Designing a nanobody against FliL

The target is the flagellar protein FliL from Rhodobacterales, possibly a single domain of it.

Target sequence: MILAPAATIAHAHETSVLPDIAFVPLEPVTITLGEVAANIHLRFTAQLEVESARKDEVTLLVPRILDVLNGYLRAVEVSELGDPNALVRLRSQMLRRIQIVTGEGRVRDLLVTEFVLN

Starting nanobody, numbered sequentially along the chain: QVQLVESGGGLVQAGGSLRLSCAASGRTFVLLYVGWFRQAPGKEREFVAAISMLRPRTYYADSVKGRFTISRDNAKNTVYLQMNSLKPEDTAVYYCAAVNSLISDISDPDVYNYWGQGTQVTVSS

Predicted complex (target, then binder):
């Protein structure tokens, strides 16, 4: 006899482990550094690590986040980039500024995927 | 893009000296660091020294401090490694490497984007 495995079995199969975190990609930021006609370009690519429940809120704030990051990165002195601690320091400072814009508890980390001179 | 060409390797007796050169060409103005690594047969590539292209800073592995000196000549786009008081354990292929990105660890070969083909240094006892 055919007995349809009704909604009860379907509901039992719907349960899964949901990820605690989500990622919000940031569009690449390109900044011209220095005053020299040779034009050194800094390219920054990153993702925001957020709590899954906050993803939509943080996504709405991306334009404000990019504005803050552009302002910060434009002020970086070129010589500062020649320090092996620069990546750690710049990432920490950018994350703090992002968290001020988004409020505490929304953005957990800034995952820098590319930070290059061109 | 950047090309690196090493020169100056060879055979030398223990206690002797050699100077390695790394000539850089191409878009060298984007480089943040130039360094030297070495690899003996059967061993992993080992950090030797690096120099910042934007600051007057140099970095050395503990095993070479006081014996090796890294320097640069920006007019020639060349980085040098002066190796003094050479020991048989300095025998290896020496590689020049460079990077144009911000890095977390200057001694990690995986963060360097550009590599030369290497020059052999052999120190006989």
């Amino acid at each position: 006899m055919i007995l349809a495995p009704a909604a009860t079995i379907a509901h039992a199969h719907e349960t899964s482990v949901l990820p605690d975190i989500a990622f919000v990609p940031l569009e690449p930021v390109t900044i011209t550094l220095g005053e020299v006609a040779a034009n050194i370009h800094l390219r920054f690519t990153a993702q925001l690590e957020v709590e899954s429940a906050r993803k939509d809120e943080v996504t709405l704030l991306v334009p404000r986040i990019l504005d803050v990051l552009n302002g910060y990165l434009r002020a970086v002195e070129v010589s500062e980039l020649g320090d092996p601690n620069a990546l750690v320091r710049l990432r920490s400072q950018m994350l703090r500024r992002i968290q001020i814009v988004t409020g505490e508890g929304r953005v957990r980390d800034l995952l820098v995927t590319e930070f290059v001179l061109n | 893009q950047v090309q690196l060409v090493e020169s100056g390797g060879g055979l030398v007796q223990a206690g002797g000296s050699l100077r390695l050169s790394c000539a850089a060409s191409g878009r060298t103005f984007v480089l943040l660091y130039v360094g030297w690594f070495r690899q003996a047969p059967g061993k992993e590539r080992e950090f030797v020294a690096a120099i910042s292209m934007l600051r007057p800073r140099t970095y050395y592995a503990d095993s070479v401090k006081g014996r090796f000196t890294i320097s640069r000549d920006n007019a020639k786009n060349t980085v040098y490694l002066q190796m003094n008081s050479l020991k048989p354990e300095d025998t290896a292929v020496y590689y020049c490497a460079a990077v144009n990105s911000l890095i977390s660890d200057i001694s990690d070969p995986d963060v360097y984007n550009y590599w030369g083909q290497g020059t052999q240094v052999t120190v006989s006892s």

All structures and binding outcomes here are predictions, with no experimental measurements behind them.

The first candidate carried p.Arg27Tyr in the binder's CDR1, where arginine had only grazed the target's Asn118. It was predicted to bind more weakly, so the starting sequence remained the working design. Tyrosine made no lasting contact, perhaps because a stiff ring could not reach as the flexible arginine did.

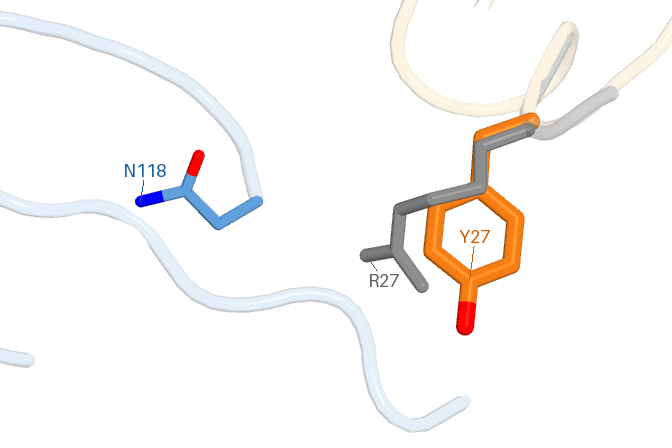
The p.Arg27Tyr mutation near target Asn118, with the old side chain in gray, the new one in orange and target residues in blue. Each close-up shows one of several predicted models, with close polar atoms joined by dashes; the text follows the consensus of the predictions, so the two can differ.

Next came p.Asn100Phe and p.Leu102Arg in CDR3. Asn100 had hydrogen-bonded to the backbone of target Leu117, while Leu102 had paired backbones with target Phe115 and nestled against Leu81, Ala86 and Leu87. The modelled interaction got far weaker, with no reliable placement of the binder. Forcing a charge into that greasy patch was a plausible cause, though either mutation could have contributed.

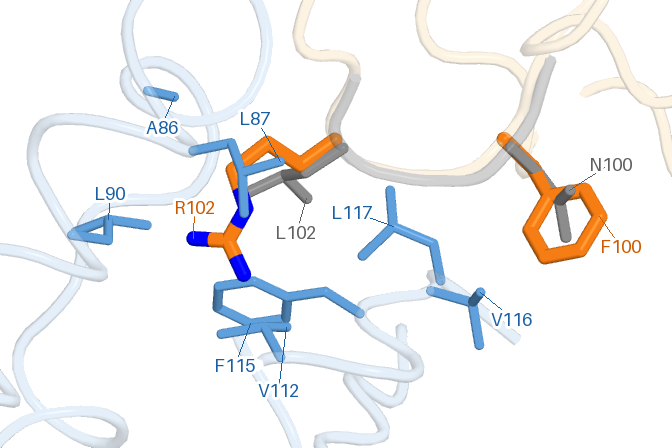
The p.Leu102Arg and p.Asn100Phe mutations, overlaid on the earlier pose, near target Leu87, Phe115 and Leu117.

The mutation p.Tyr33Ile replaced a CDR1 ring that lay against target Gly82 and Pro84 and hydrogen-bonded to the backbone of Gly82 and Asp83. It was expected to reduce affinity sharply. Isoleucine only brushed Gly82 and Pro84, and binder Leu54 traded target Leu81 for Ser79. A short, branched side chain probably could not cover this surface as a flat ring did.

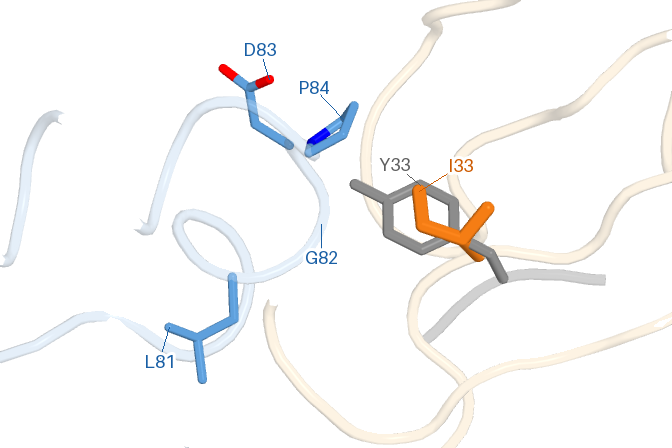
The p.Tyr33Ile mutation beside target Gly82, Asp83 and Pro84.

Another candidate combined p.Leu32Asp, p.Tyr33Pro, p.Ser52Leu and p.Tyr59Phe. Alongside the Tyr33 ring, Leu32 had touched target Leu81 and Leu117. In CDR2, Ser52 had hydrogen-bonded to the target's Gly82 backbone and Tyr59 had rested on its Pro84. The set was predicted to impair binding severely, and no dependable complex emerged. A carboxylate between leucines and the missing ring were both suspects.

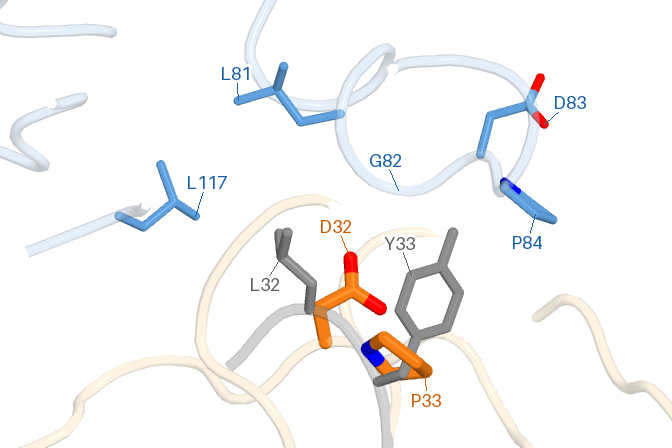
The p.Tyr33Pro and p.Leu32Asp mutations, overlaid on the earlier pose, near target Leu81, Pro84 and Leu117.

In CDR1, p.Phe29Ser changed a residue with no persistent target contact. This was predicted to boost binding, and it became the working design. Ser29 touched target Ile40, and binder Arg27 gained a hydrogen bond to the backbone of target Asn118. Shedding the bulky ring may have let the loop settle closer.

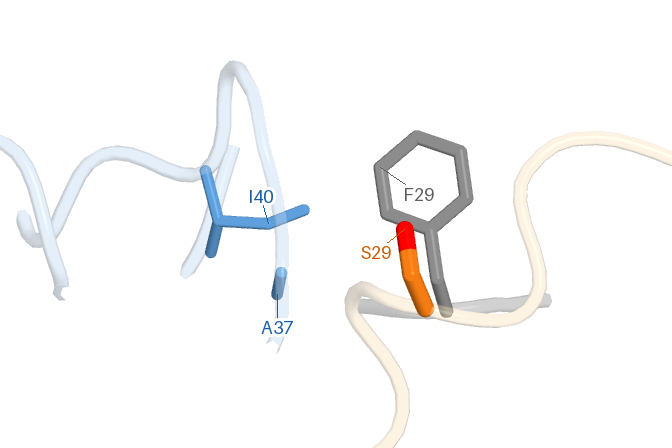
The p.Phe29Ser mutation near target Ala37 and Ile40.

Next door, p.Val30Ile lengthened a side chain that sat against target Leu117 and Asn118. Predicted binding was essentially unchanged, and valine stayed. Isoleucine touched the same residues, suggesting room for the extra carbon but little use for it.

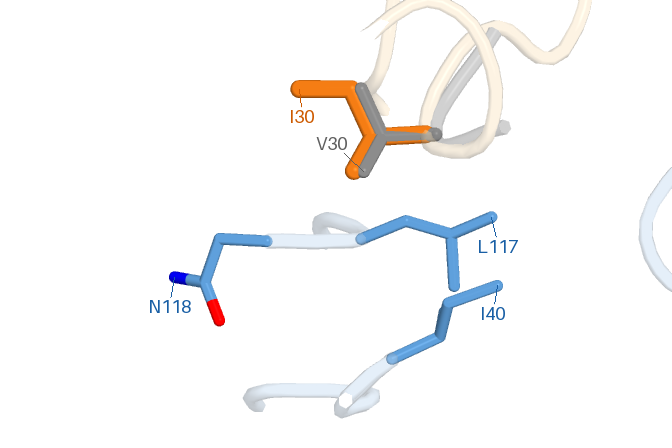
The p.Val30Ile mutation near target Ile40, Leu117 and Asn118.

With p.Ser52Thr, a methyl group joined the serine that hydrogen-bonded to the backbone of target Gly82. The modelled interaction got weaker, and serine was retained. Threonine kept the bond, but binder Tyr33 lost its hold on Gly82 and binder Arg55 stopped leaning on target Ser79. The methyl probably crowded a tight spot.

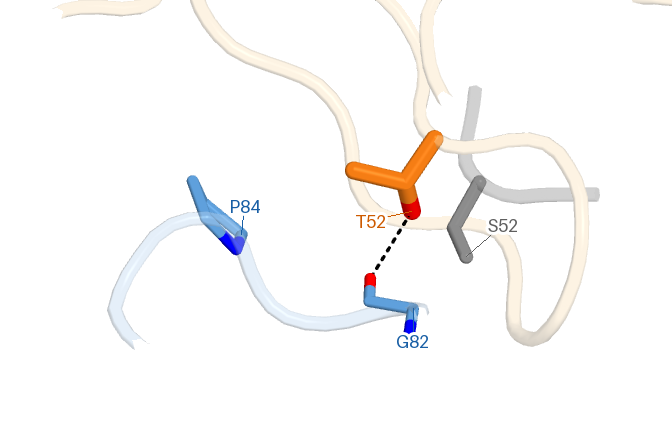
The p.Ser52Thr mutation near target Gly82 and Pro84.

The following candidate paired p.Tyr33Phe with p.Leu54Thr. Tyr33 had been bonding to the target backbone around Asp83, and Leu54 in CDR2 had made nonpolar contact around target Val78, Leu81 and Gly82. The pair was expected to enhance affinity and entered the working design.

Phe33 lay across target Gly82, Asp83 and Pro84, so the tyrosine hydroxyl appeared dispensable here. Thr54 touched target Val78 and Ser79 and hydrogen-bonded to the backbone of Ser79 and Gly82, although binder Arg55 eased away from Ser79. Helix ends often expose unpaired backbone groups, which may suit a small hydroxyl side chain, but neither mutation was tested alone.

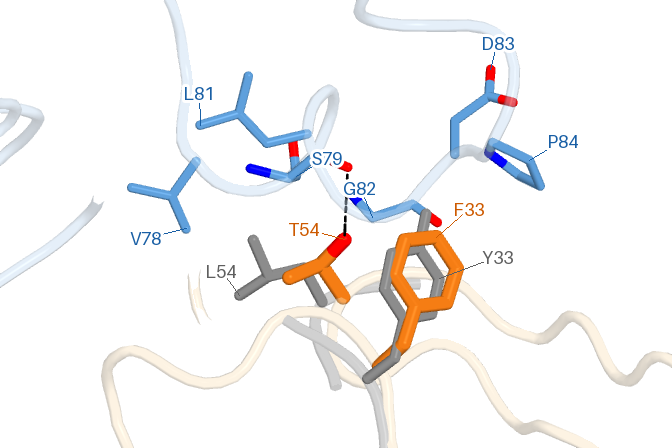
The p.Tyr33Phe and p.Leu54Thr mutations near target Val78, Ser79, Gly82 and Pro84.

Then p.Phe33Ser and p.Leu102Asp altered the ring over target Gly82 to Pro84 and the leucine among target Leu81, Leu87 and Phe115. They were predicted to diminish binding drastically, leaving no trustworthy docked structure. Both removed nonpolar surface, and burying aspartate would likely carry a steep cost in lost hydration.

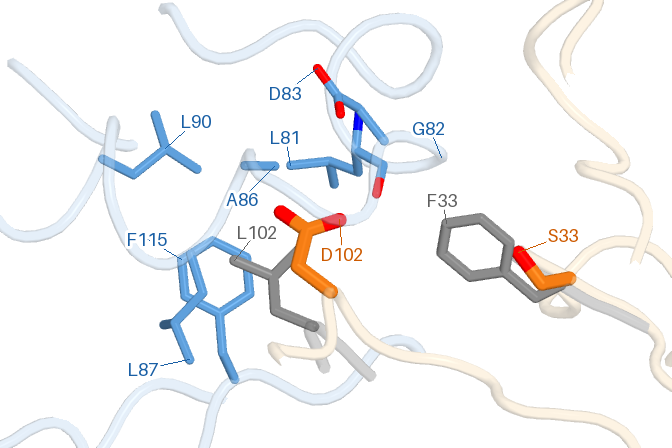
The p.Leu102Asp and p.Phe33Ser mutations, overlaid on the earlier pose, near target Leu81, Gly82 and Phe115.

Aromatic rings arrived with p.Leu32Tyr and p.Ile103Phe. Leu32 had contacted target Leu81 and Leu117, whereas Ile103 in CDR3 had skimmed target Pro84 and Leu87. The candidate was predicted to bind much more weakly. Tyr32 kept the leucine's partners and Phe103 just reached Pro84, but binder Thr54 lost target Ser79 entirely. The added bulk may have nudged the binder out of position.

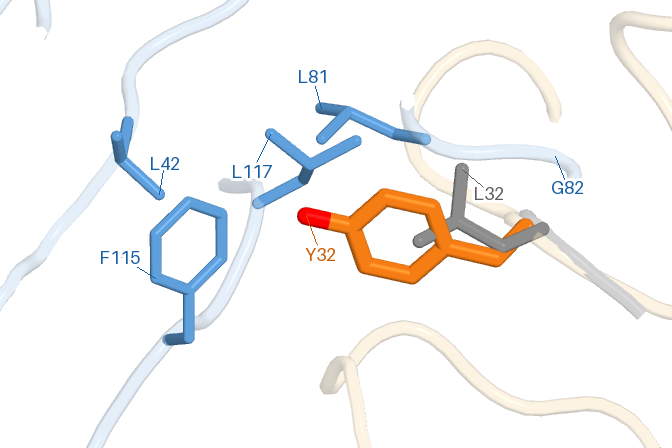
The p.Leu32Tyr mutation near target Leu42, Leu81 and Leu117.

In CDR2, p.Ser52Asp and p.Arg55Lys changed residues that hydrogen-bonded to the target backbone at Gly82 and Ser79, respectively. Arg55 also sat near the like charge of target Arg89. The pair was expected to reduce affinity greatly. Lys55 bonded to both backbone sites, but Asp52 merely touched Gly82, and binder Thr54 lost its bonds to both. Aspartate normally cannot donate a hydrogen bond as serine does, which may have unsettled this network.

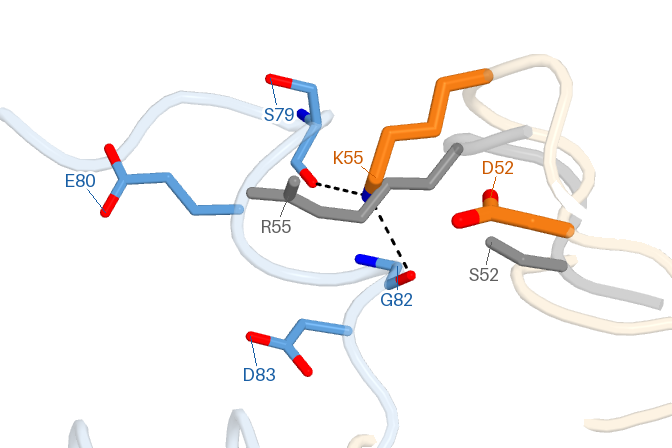
The p.Arg55Lys and p.Ser52Asp mutations near target Ser79, Gly82 and Asp83.

A broader candidate brought p.Arg27His, p.Ser52Ile, p.Leu102Arg and p.Ile103Arg. Arg27 had bonded to the backbone of target Asn39 and Asn118, and Ser52 to that of Gly82. Leu102 had occupied the hydrophobic patch, with Ile103 at its fringe. The modelled interaction became far weaker, and the binder's position was uncertain. Blame could not be divided, though a charge at binder position 102 again accompanied a steep decline.

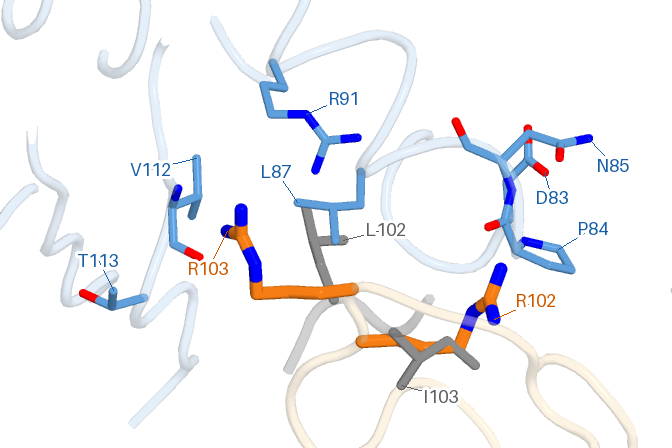
The p.Leu102Arg and p.Ile103Arg mutations, overlaid on the earlier pose, near target Pro84, Leu87 and Arg91.

On its own, p.Ser101Arg replaced a CDR3 residue resting against target Val116. Predicted affinity stayed about level, and the working design stood. Arginine touched the same valine, its charged tip presumably pointing toward solvent.

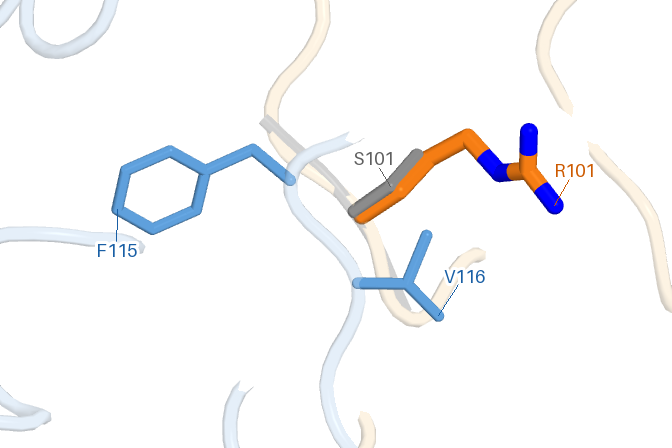
The p.Ser101Arg mutation beside target Phe115 and Val116.

The mutations p.Phe33Arg and p.Ser104Ile exchanged the ring over target Gly82 to Pro84 and a CDR3 serine in faint contact with target Leu87. Together they were predicted to impair binding heavily. Arg33 hardly reached Pro84, and Ile104 found no stable partner. Binder Ser101 gained a bond to the target's Phe115 backbone, and binder Ile103 met target Leu87 and Val112, but these apparently could not offset the losses, notably the ring.

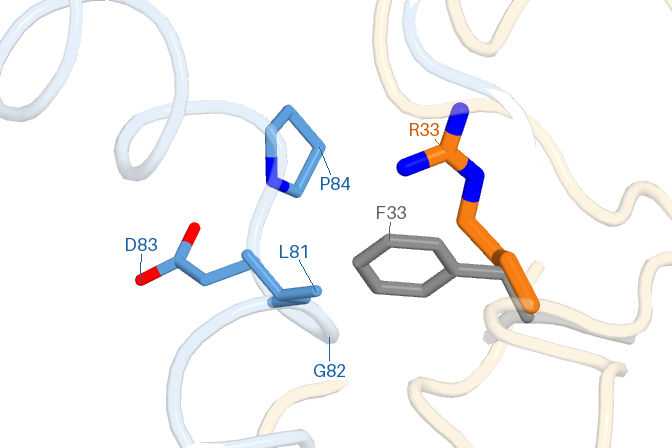
The p.Phe33Arg mutation near target Gly82, Asp83 and Pro84.

Within CDR3, one candidate combined p.Val99Thr, p.Ser101Arg, p.Leu102Val and p.Ile106Val. Val99 had no regular target contact, Ser101 touched target Val116, Leu102 sat in the hydrophobic patch, and Ile106 grazed target Pro84. It was predicted to bind more tightly, and all four mutations joined the working design.

Val102 gave up target Ala86 but kept Leu81, Leu87 and the backbone pairing with Phe115. The other positions kept their previous contacts, or lack of them, so the interface did not explain the gain. Valine and threonine favor extended backbones and might have steadied the loop, but no single mutation could be credited.

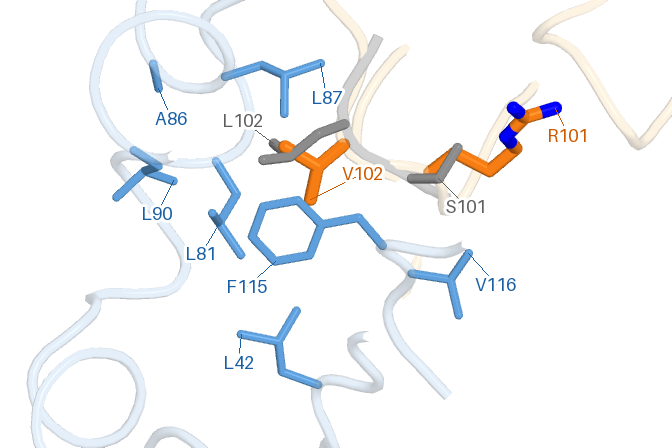
The p.Leu102Val and p.Ser101Arg mutations near target Leu81, Leu87, Phe115 and Val116.

On this new background, p.Ser52Thr again altered the serine bonded to the target's Gly82 backbone. It was predicted to diminish binding. This time both Thr52 and binder Thr54 lacked their bonds to Gly82, although binder Val106 drew closer to target Pro84. As before, the pattern suggested too little room for a branch.

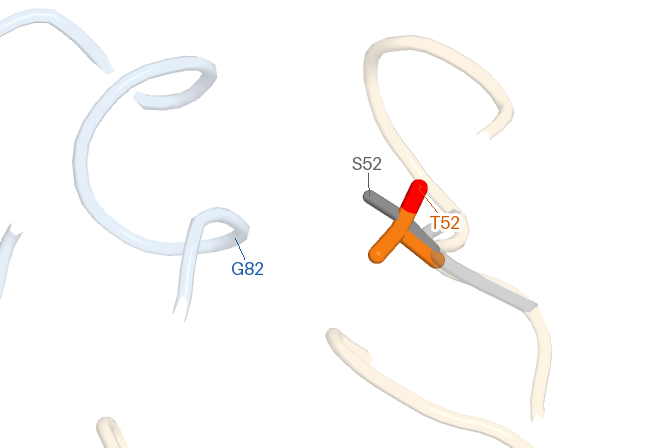
The p.Ser52Thr mutation beside target Gly82.

Another set comprised p.Leu32Met, p.Tyr59Trp, p.Asn100Val and p.Ser104Arg. On the target, Leu32 had touched Leu81, Gly82 and Leu117, Tyr59 had met Pro84, Asn100 had bonded to Leu117, and Ser104 had contacted Leu87. The candidate was expected to reduce affinity substantially. Met32 lost Gly82, Trp59 stayed on Pro84, and Arg104 shifted to target Val88. Val100 preserved the backbone pairing with Leu117 but lacked asparagine's side-chain bond, one possible contributor to the decline.

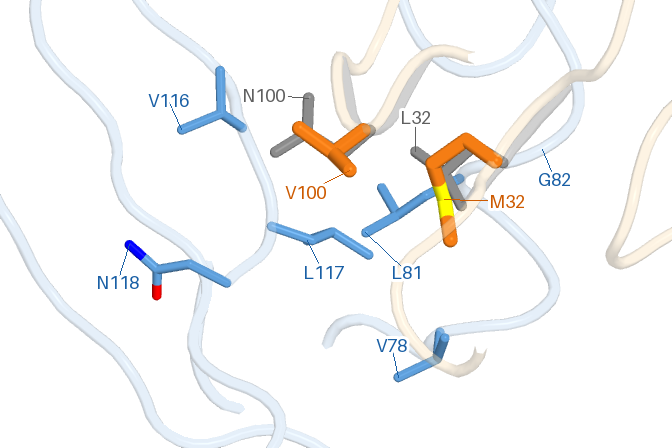
The p.Leu32Met and p.Asn100Val mutations near target Leu81, Gly82 and Leu117.

A further candidate carried p.Phe33Tyr, p.Thr54Ser, p.Val102Ser and p.Ser104Asn. Phe33 had covered target Gly82 to Pro84, Thr54 had bonded to target Ser79 and Gly82, and Val102 and Ser104 had shared target Leu87. The modelled interaction got much weaker.

Tyr33 regained its backbone bonds and binder Arg55 met target Asp83, but Ser54 lost Ser79, binder Leu32 lost Gly82, and Asn104 only brushed Pro84. Ser102 held on to target Phe115 while abandoning Leu81 and Leu87, suggesting that backbone pairing needs nonpolar support.

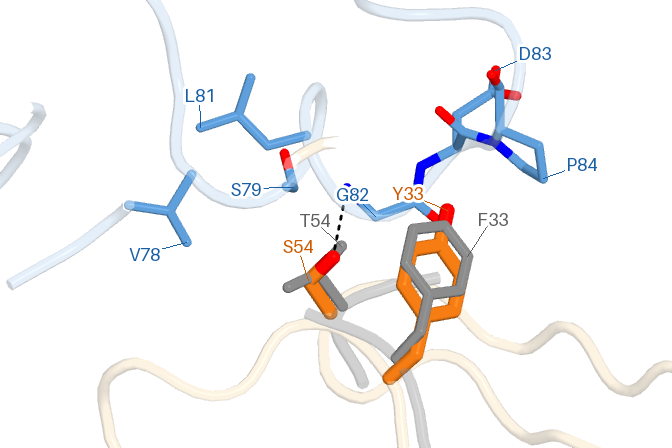
The p.Phe33Tyr and p.Thr54Ser mutations near target Ser79, Gly82 and Pro84.

The best design overall therefore carried p.Phe29Ser, p.Tyr33Phe, p.Leu54Thr, p.Val99Thr, p.Ser101Arg, p.Leu102Val and p.Ile106Val. It was predicted to bind far more tightly than the starting nanobody, with a confidently modelled interface.

Final sequence: QVQLVESGGGLVQAGGSLRLSCAASGRTSVLLFVGWFRQAPGKEREFVAAISMTRPRTYYADSVKGRFTISRDNAKNTVYLQMNSLKPEDTAVYYCAATNRVISDVSDPDVYNYWGQGTQVTVSS

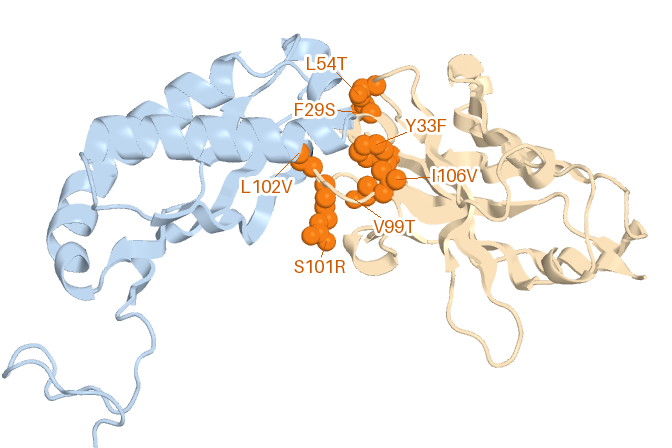
The whole final complex, with the target in pale blue, the binder in pale orange and side chains that differ from the start as orange spheres.

For this target, the predictions favored a binder that gripped both the strand around Phe115 to Leu117 and the stretch from Ser79 to Pro84. Binder positions 100 and 102 paired with the strand's backbone, with asparagine at 100 adding a side-chain bond and valine or leucine at 102 meeting target Leu81 and Leu87. Binder Leu32 bridged the two regions. Over the second, the models preferred an aromatic ring at binder position 33, serine at 52 and, alongside Phe33, threonine at 54, with Tyr59 on target Pro84.

At the edge, arginine at binder position 27 and serine at 29 were favored, while 30 accepted valine or isoleucine and 101 accepted serine or arginine. The predictions argued against losing the ring at 33 or enlarging Ser52. They also disfavored charged or polar residues at 102 and charge or extra bulk at 32, though those changes were only seen in combination with others.